# A nanobody against an ArsR family regulator from Paracoccus

The starting design was a 115-residue nanobody, modelled with both its loops and its framework against an ArsR family transcriptional regulator from Paracoccus. All structures and outcomes here were computed, and none was measured.

Target sequence: MPDHGSNQTRTLEVITAEHRALAILRALARSPSGRSNEEILGSWLGQLGMPSSRVTLRDTLDHLATRGLIAISQIQNLKVAEITRQGQEVGEGIVVTEGISRPGADCSY

Starting nanobody: QVQLQESGGGLVQAGGSLRLSCAASGSTVSSYSTTWYRQAPGKQREWVATMFSSGGTNYASSVEGRFTLSRDNAKNTVYLQMNSLKPEDTAVYYCNLFVNFRDYWGQGTQVTVSS

Numbering runs sequentially along each chain, without an antibody scheme. Residues belong to the binder unless labelled as the target's.

In CDR2, F52 lay against target A29, P32, S33 and G34, while S53 hydrogen-bonded to the backbone of target P32. T50 and N58 both hydrogen-bonded to target Q88. In CDR3, F98 rested on target R30 and F101 on target W44. The framework met a target helix, with W47 covering target Q88, E89, E92 and nearby I94, Y37 and S61 hydrogen-bonding to target E92 and E89 respectively, and E64 forming a salt bridge with target R85.

Each step mutated the incumbent, the best design up to that point, and was judged against it.

## The loops around target R30 and P32

The first step, S33A with F98R, left the nanobody a far weaker binder in the prediction. S33 had donated or accepted a hydrogen bond at the backbone of target S31, and F98 had leaned on target R30. The variant found no reliable pose. Arginine beside arginine may have been repulsive, but the two mutations could not be separated here.

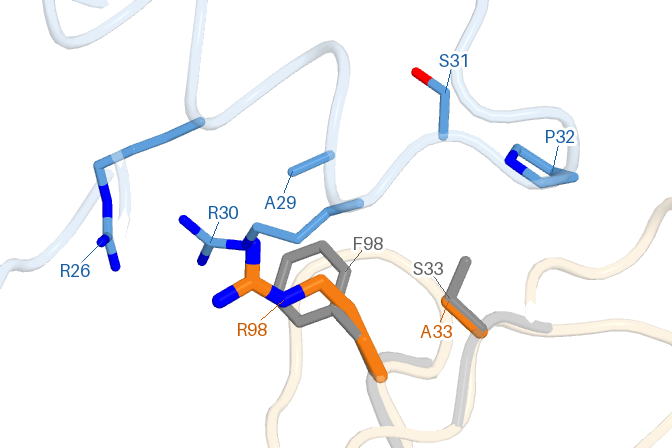
S33A and F98R near target R30 and S31, overlaid on the earlier pose, with old side chains gray, new ones orange and target residues blue. These views use one predicted model apiece and draw its polar contacts as dashes; some don't hold up in repeat predictions, and the text doesn't count them.

F52Y weakened the predicted affinity, and the starting design remained the incumbent. Tyrosine kept the ring that had covered target A29 to G34 but added a hydroxyl, which perhaps lacked room or a partner. The pose was too uncertain to tell.

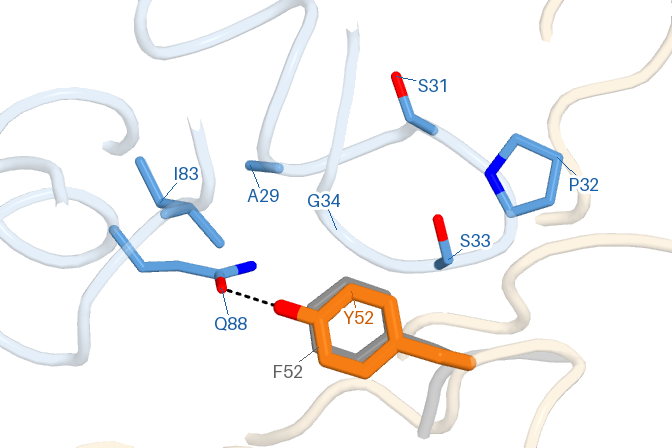
F52Y among target A29, P32, G34 and I83.

F52S worsened modelled binding greatly. Serine offered little of the broad nonpolar face that phenylalanine had laid on the target loop, a plausible reason why no dependable complex emerged.

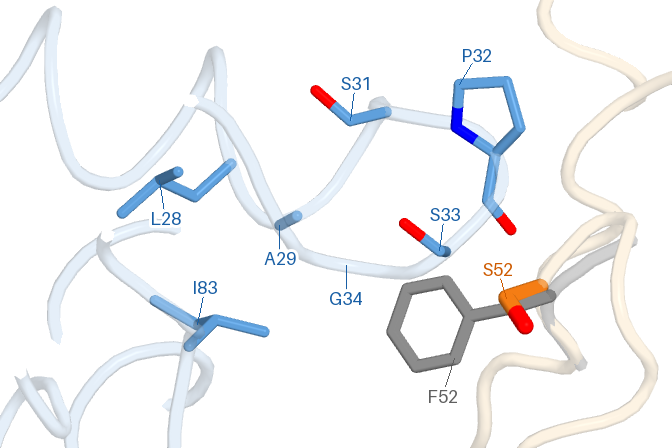
F52S near target P32, S33 and G34, overlaid on the earlier pose.

## The flanks at target R85 and R30

For the variant carrying N58E and F101V, predicted affinity fell sharply. N58 had lain against target R85 and bonded to target Q88, while F101 had met target W44. Glutamate might have paired with the arginine, but it gave up the amide's hydrogen-bond donor, and valine removed an aromatic ring. With the pose unresolved, either could have been responsible.

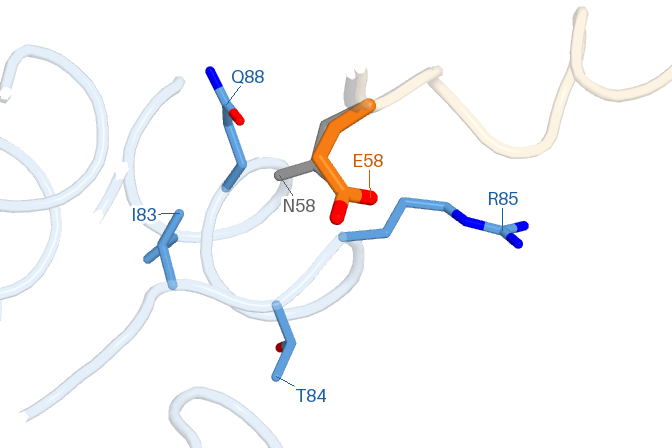
N58E near target R85 and Q88, overlaid on the earlier pose.

Y59M with F98E made a much poorer predicted binder. Y59 had only grazed target R85, so the loss of the F98 ring from target R30 seemed the likelier cause, although it was not isolated. Offering that arginine an opposite charge produced no credible pose.

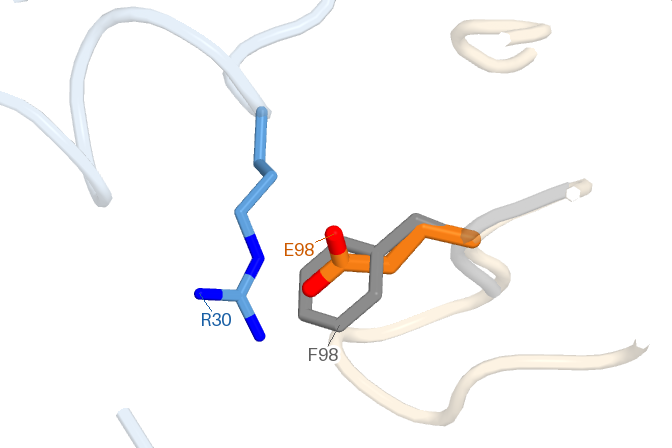
F98E beside target R30, overlaid on the earlier pose.

F98Y alone severely reduced the computed affinity and left the binder's placement uncertain. Aromatic rings often stack well on arginine, so the original contact with target R30 did not explain this. Possibly the added hydroxyl fell where it could not be accommodated.

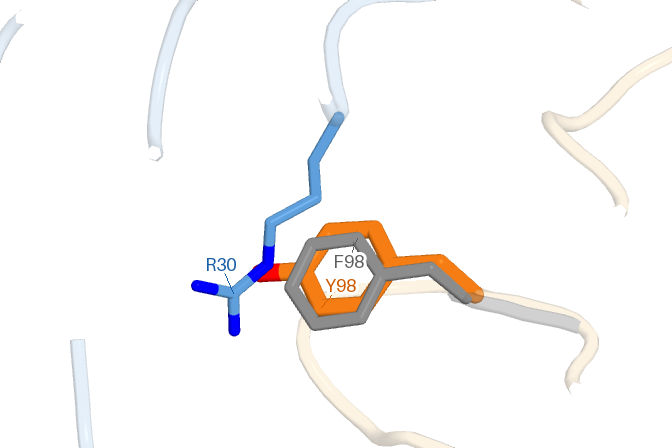
F98Y beside target R30, overlaid on the earlier pose.

## The aromatic contacts of CDR2 and CDR3

Combining F52W and S53F worsened predicted binding markedly. Both mutations added bulk where S53 had nestled against target P32 and bonded to its backbone. Phenylalanine also removed the serine hydroxyl. Crowding was a reasonable inference, though no trustworthy pose confirmed it.

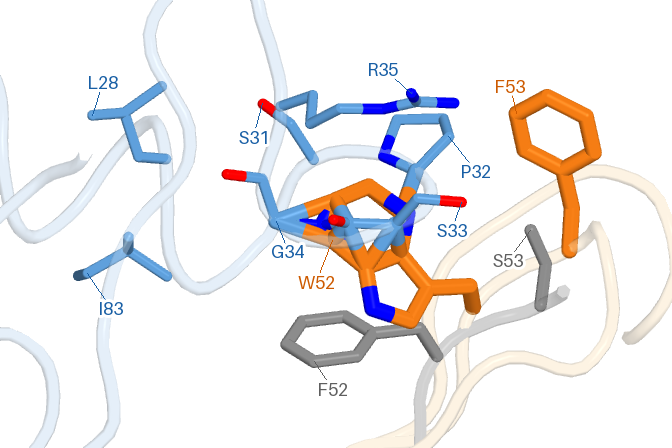
F52W and S53F beside target P32, S33 and G34.

With F52I, modelled affinity dropped steeply and the complex was poorly defined. Isoleucine preserved hydrophobicity but replaced a flat ring with a branched chain. The surface around target P32 and G34 apparently demanded a particular shape as well as a nonpolar partner.

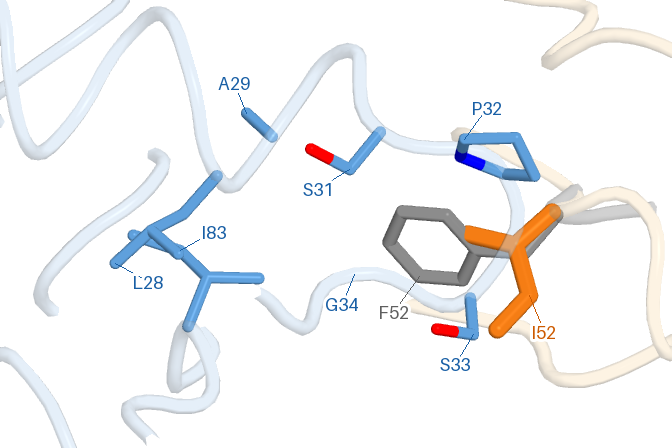
F52I near target P32, G34 and I83, overlaid on the earlier pose.

F98G with F101S left a far weaker binder by prediction, with no settled pose. The pair stripped CDR3 of the rings that had met target R30 and W44, and glycine may also have loosened the loop. Their separate costs remained unknown.

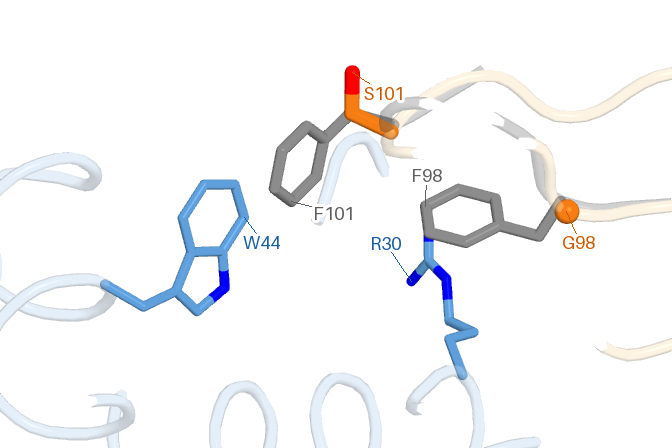
F101S and F98G near target W44 and R30, overlaid on the earlier pose.

F52W with S54R cut the expected affinity heavily. S54 had made only marginal contact with target P32, and replacing it put a long cation next to an enlarged ring. No convincing pose resulted. Tryptophan at position 52 had now fared badly in two pairings, though it was never tested alone.

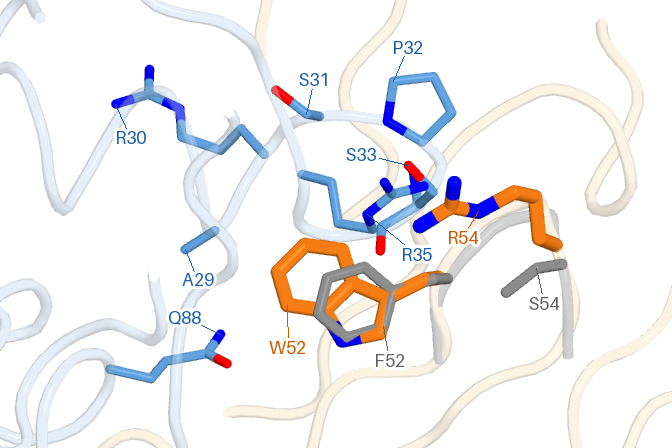
F52W and S54R near target P32, S33 and R35, overlaid on the earlier pose.

F52M with Y59I also made computed binding much worse, and the geometry was unreliable. Flexible methionine could not be expected to reproduce the ring's flat contact with the target loop. Y59 had scarcely reached target R85, but its replacement might have disturbed the nanobody itself.

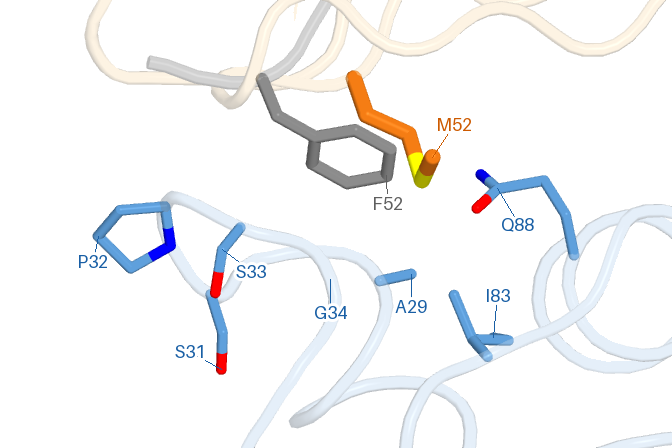
F52M among target A29, P32, G34 and I83.

## CDR1 and the neighbouring loops

For S31D with F98Y, predicted affinity fell far below the incumbent's, and no clear pose formed. The binder's S31 had just brushed target P32. Since F98Y had been costly alone, this step showed only that the aspartate did not rescue it.

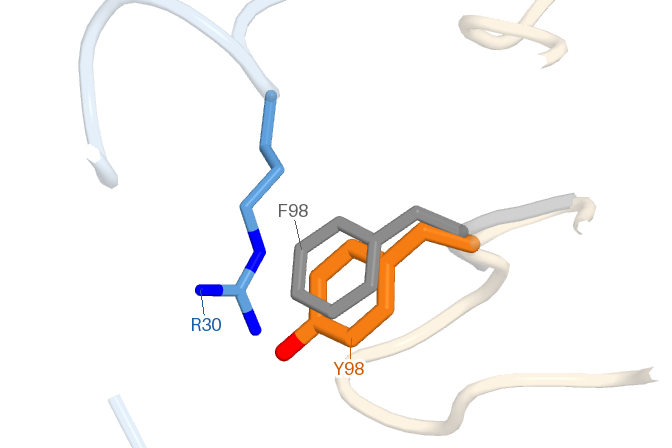
F98Y next to target R30, overlaid on the earlier pose.

S33A with F98Y likewise gave a much weaker predicted binder whose position was in doubt. Alanine removed the hydroxyl that had bonded to target S31, but the tyrosine facing target R30 could account for the result by itself.

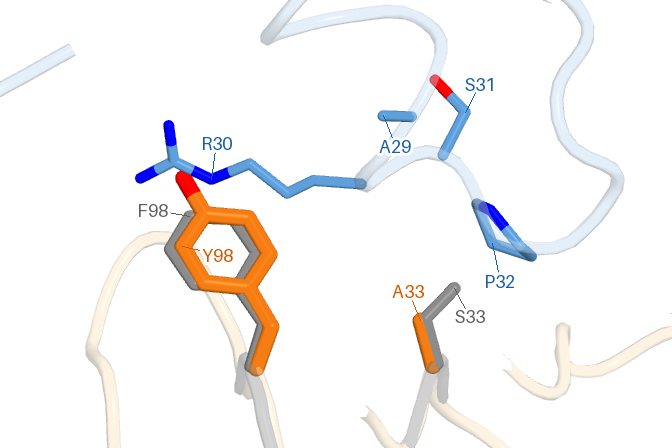
F98Y and S33A near target R30 and S31, overlaid on the earlier pose.

T50Y greatly weakened modelled affinity. The short threonine had hydrogen-bonded to target Q88, whereas tyrosine carried its hydroxyl much farther out on a bulky ring. It probably lost the bond and crowded the interface, though the variant could not be placed reliably.

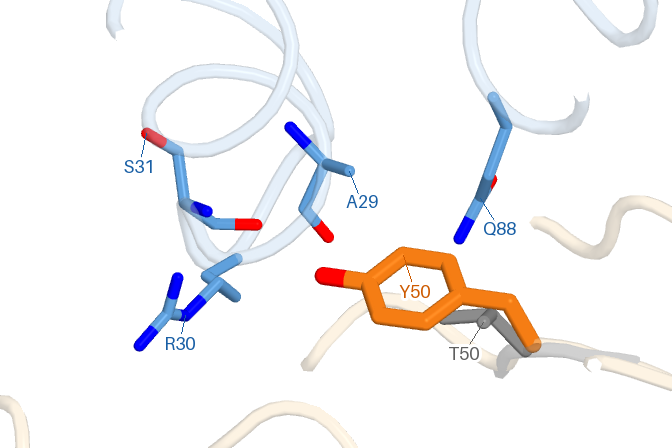
T50Y near target Q88 and A29, overlaid on the earlier pose.

S53H worsened predicted binding substantially, again without a well-defined complex. Histidine can form hydrogen bonds, but its ring probably could not fit where serine had approached the backbone of target P32. This agreed with the result for the pair containing S53F.

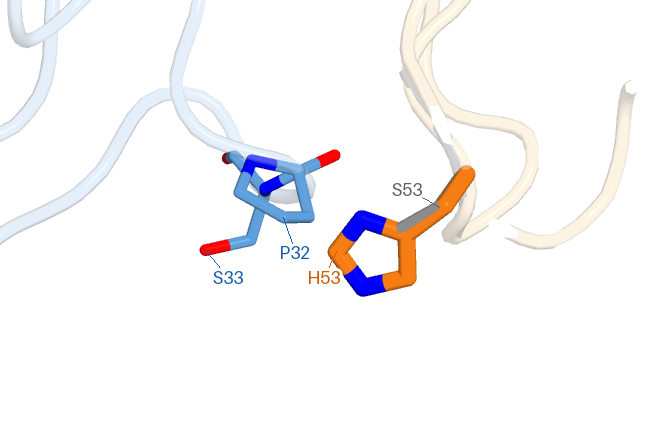
S53H beside target P32 and S33, overlaid on the earlier pose.

With S33I and N58Q, computed affinity fell a long way. Isoleucine put a bulky nonpolar group where serine had bonded to target S31, and glutamine lengthened the amide that had reached target Q88. Either might have spoiled a close fit, and the uncertain pose did not distinguish them.

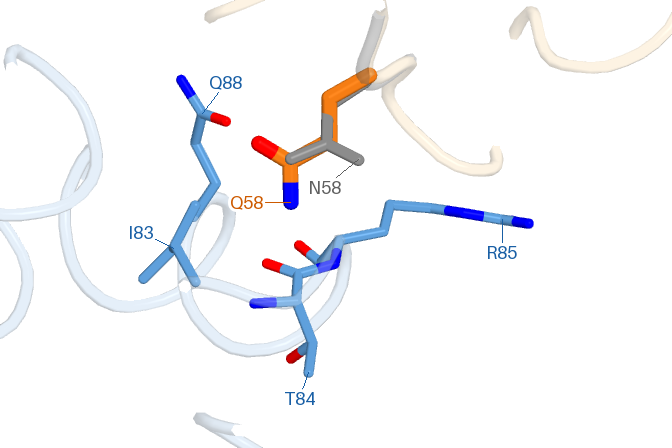
N58Q near target R85 and Q88, overlaid on the earlier pose.

S33A alone left the nanobody a stronger predicted binder and became the incumbent. The hydrogen bond to target S31 disappeared, and alanine made only light contact with target A29, R30, S31 and P32. Framework R45 also lost its bond to the backbone of target A105. These contacts did not explain the gain, although a small methyl group may have been cheaper to bury than a hydroxyl. The earlier losses involving S33A now pointed to the accompanying mutations at position 98.

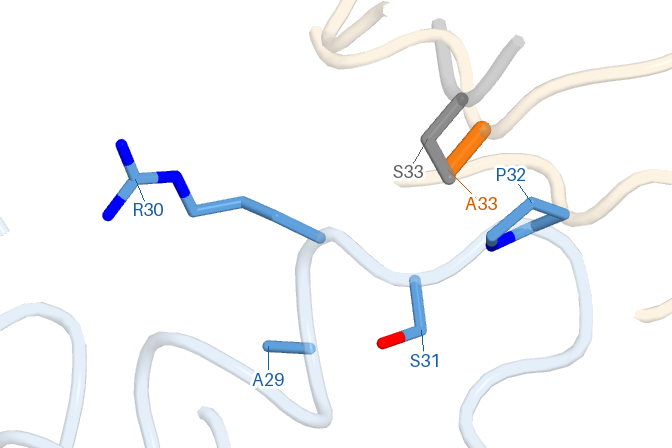
S33A beside target A29, R30, S31 and P32.

S53V with F98L, made on the new incumbent, sharply weakened predicted affinity and gave no secure pose. Valine lacked the hydroxyl for bonding to target P32, and leucine lacked a flat face for target R30. Neither was isolated, and the incumbent kept S53 and F98.

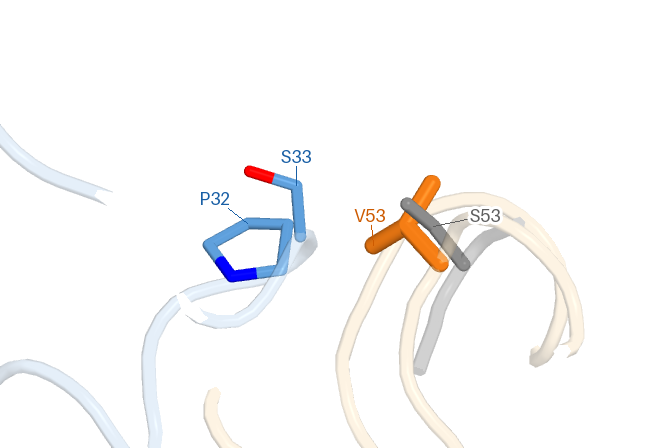
S53V beside target P32 and S33, overlaid on the earlier pose.

S31D with F98W, added to S33A, improved modelled binding greatly, and both were kept. D31 touched target P32 as lightly as serine had. W98 retained the contact with target R30 and extended it to target A27 and W44. The broader indole probably filled this patch better, adding surface without tyrosine's projecting hydroxyl. That made tryptophan the likelier contributor, especially as S31D had not rescued F98Y, but it was never tested alone.

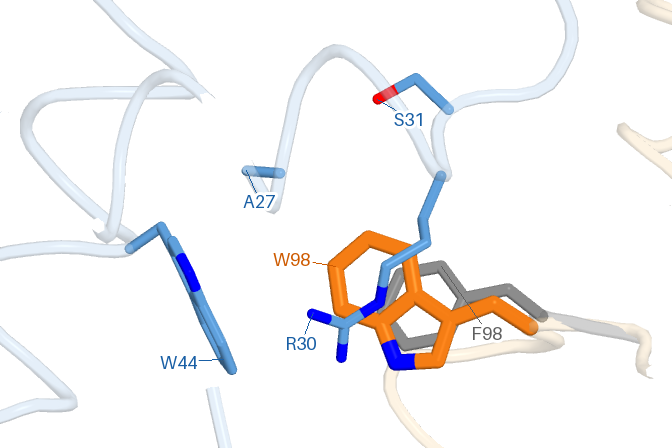
F98W among target A27, R30 and W44.

## The whole interface

The best design carried S31D, S33A and F98W. It had a confidently modelled interface and was predicted to bind far better than the start.

Final nanobody: QVQLQESGGGLVQAGGSLRLSCAASGSTVSDYATTWYRQAPGKQREWVATMFSSGGTNYASSVEGRFTLSRDNAKNTVYLQMNSLKPEDTAVYYCNLWVNFRDYWGQGTQVTVSS

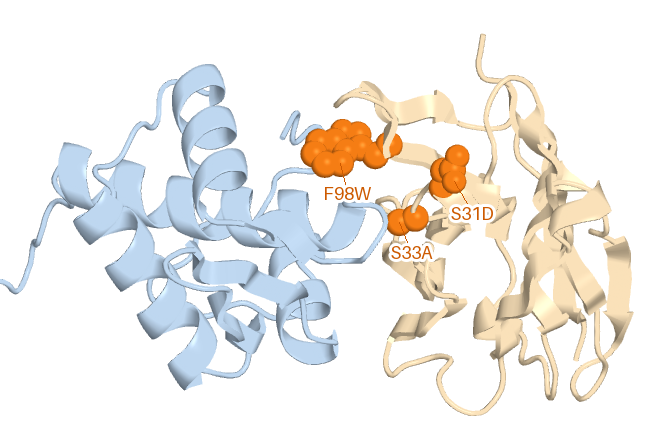
The final complex, with the target pale blue, the binder pale orange and side chains that differ from the start as orange spheres.

The predictions favored three anchoring regions. In CDR3, they favored a broad aromatic at position 98, best seen with tryptophan against target A27, R30 and W44, and retained F101 beside target W44. In CDR2, they favored phenylalanine at 52, which finally lay on target P32, S33, G34 and I83, and serine at 53 for the backbone of target P32. At the target helix, the short polar T50 and N58 held target Q88, supported by W47, Y37 and S61, three framework residues that were never varied.

In CDR1, the predictions preferred alanine to serine at 33, while aspartate at 31 was compatible but of unproven benefit. They disfavored every tested replacement of F52, bulk at 50 or 53, and tyrosine at 98. Charged or other nonaromatic residues at 98, and replacements of N58 or F101, also fared badly, though only in pairs.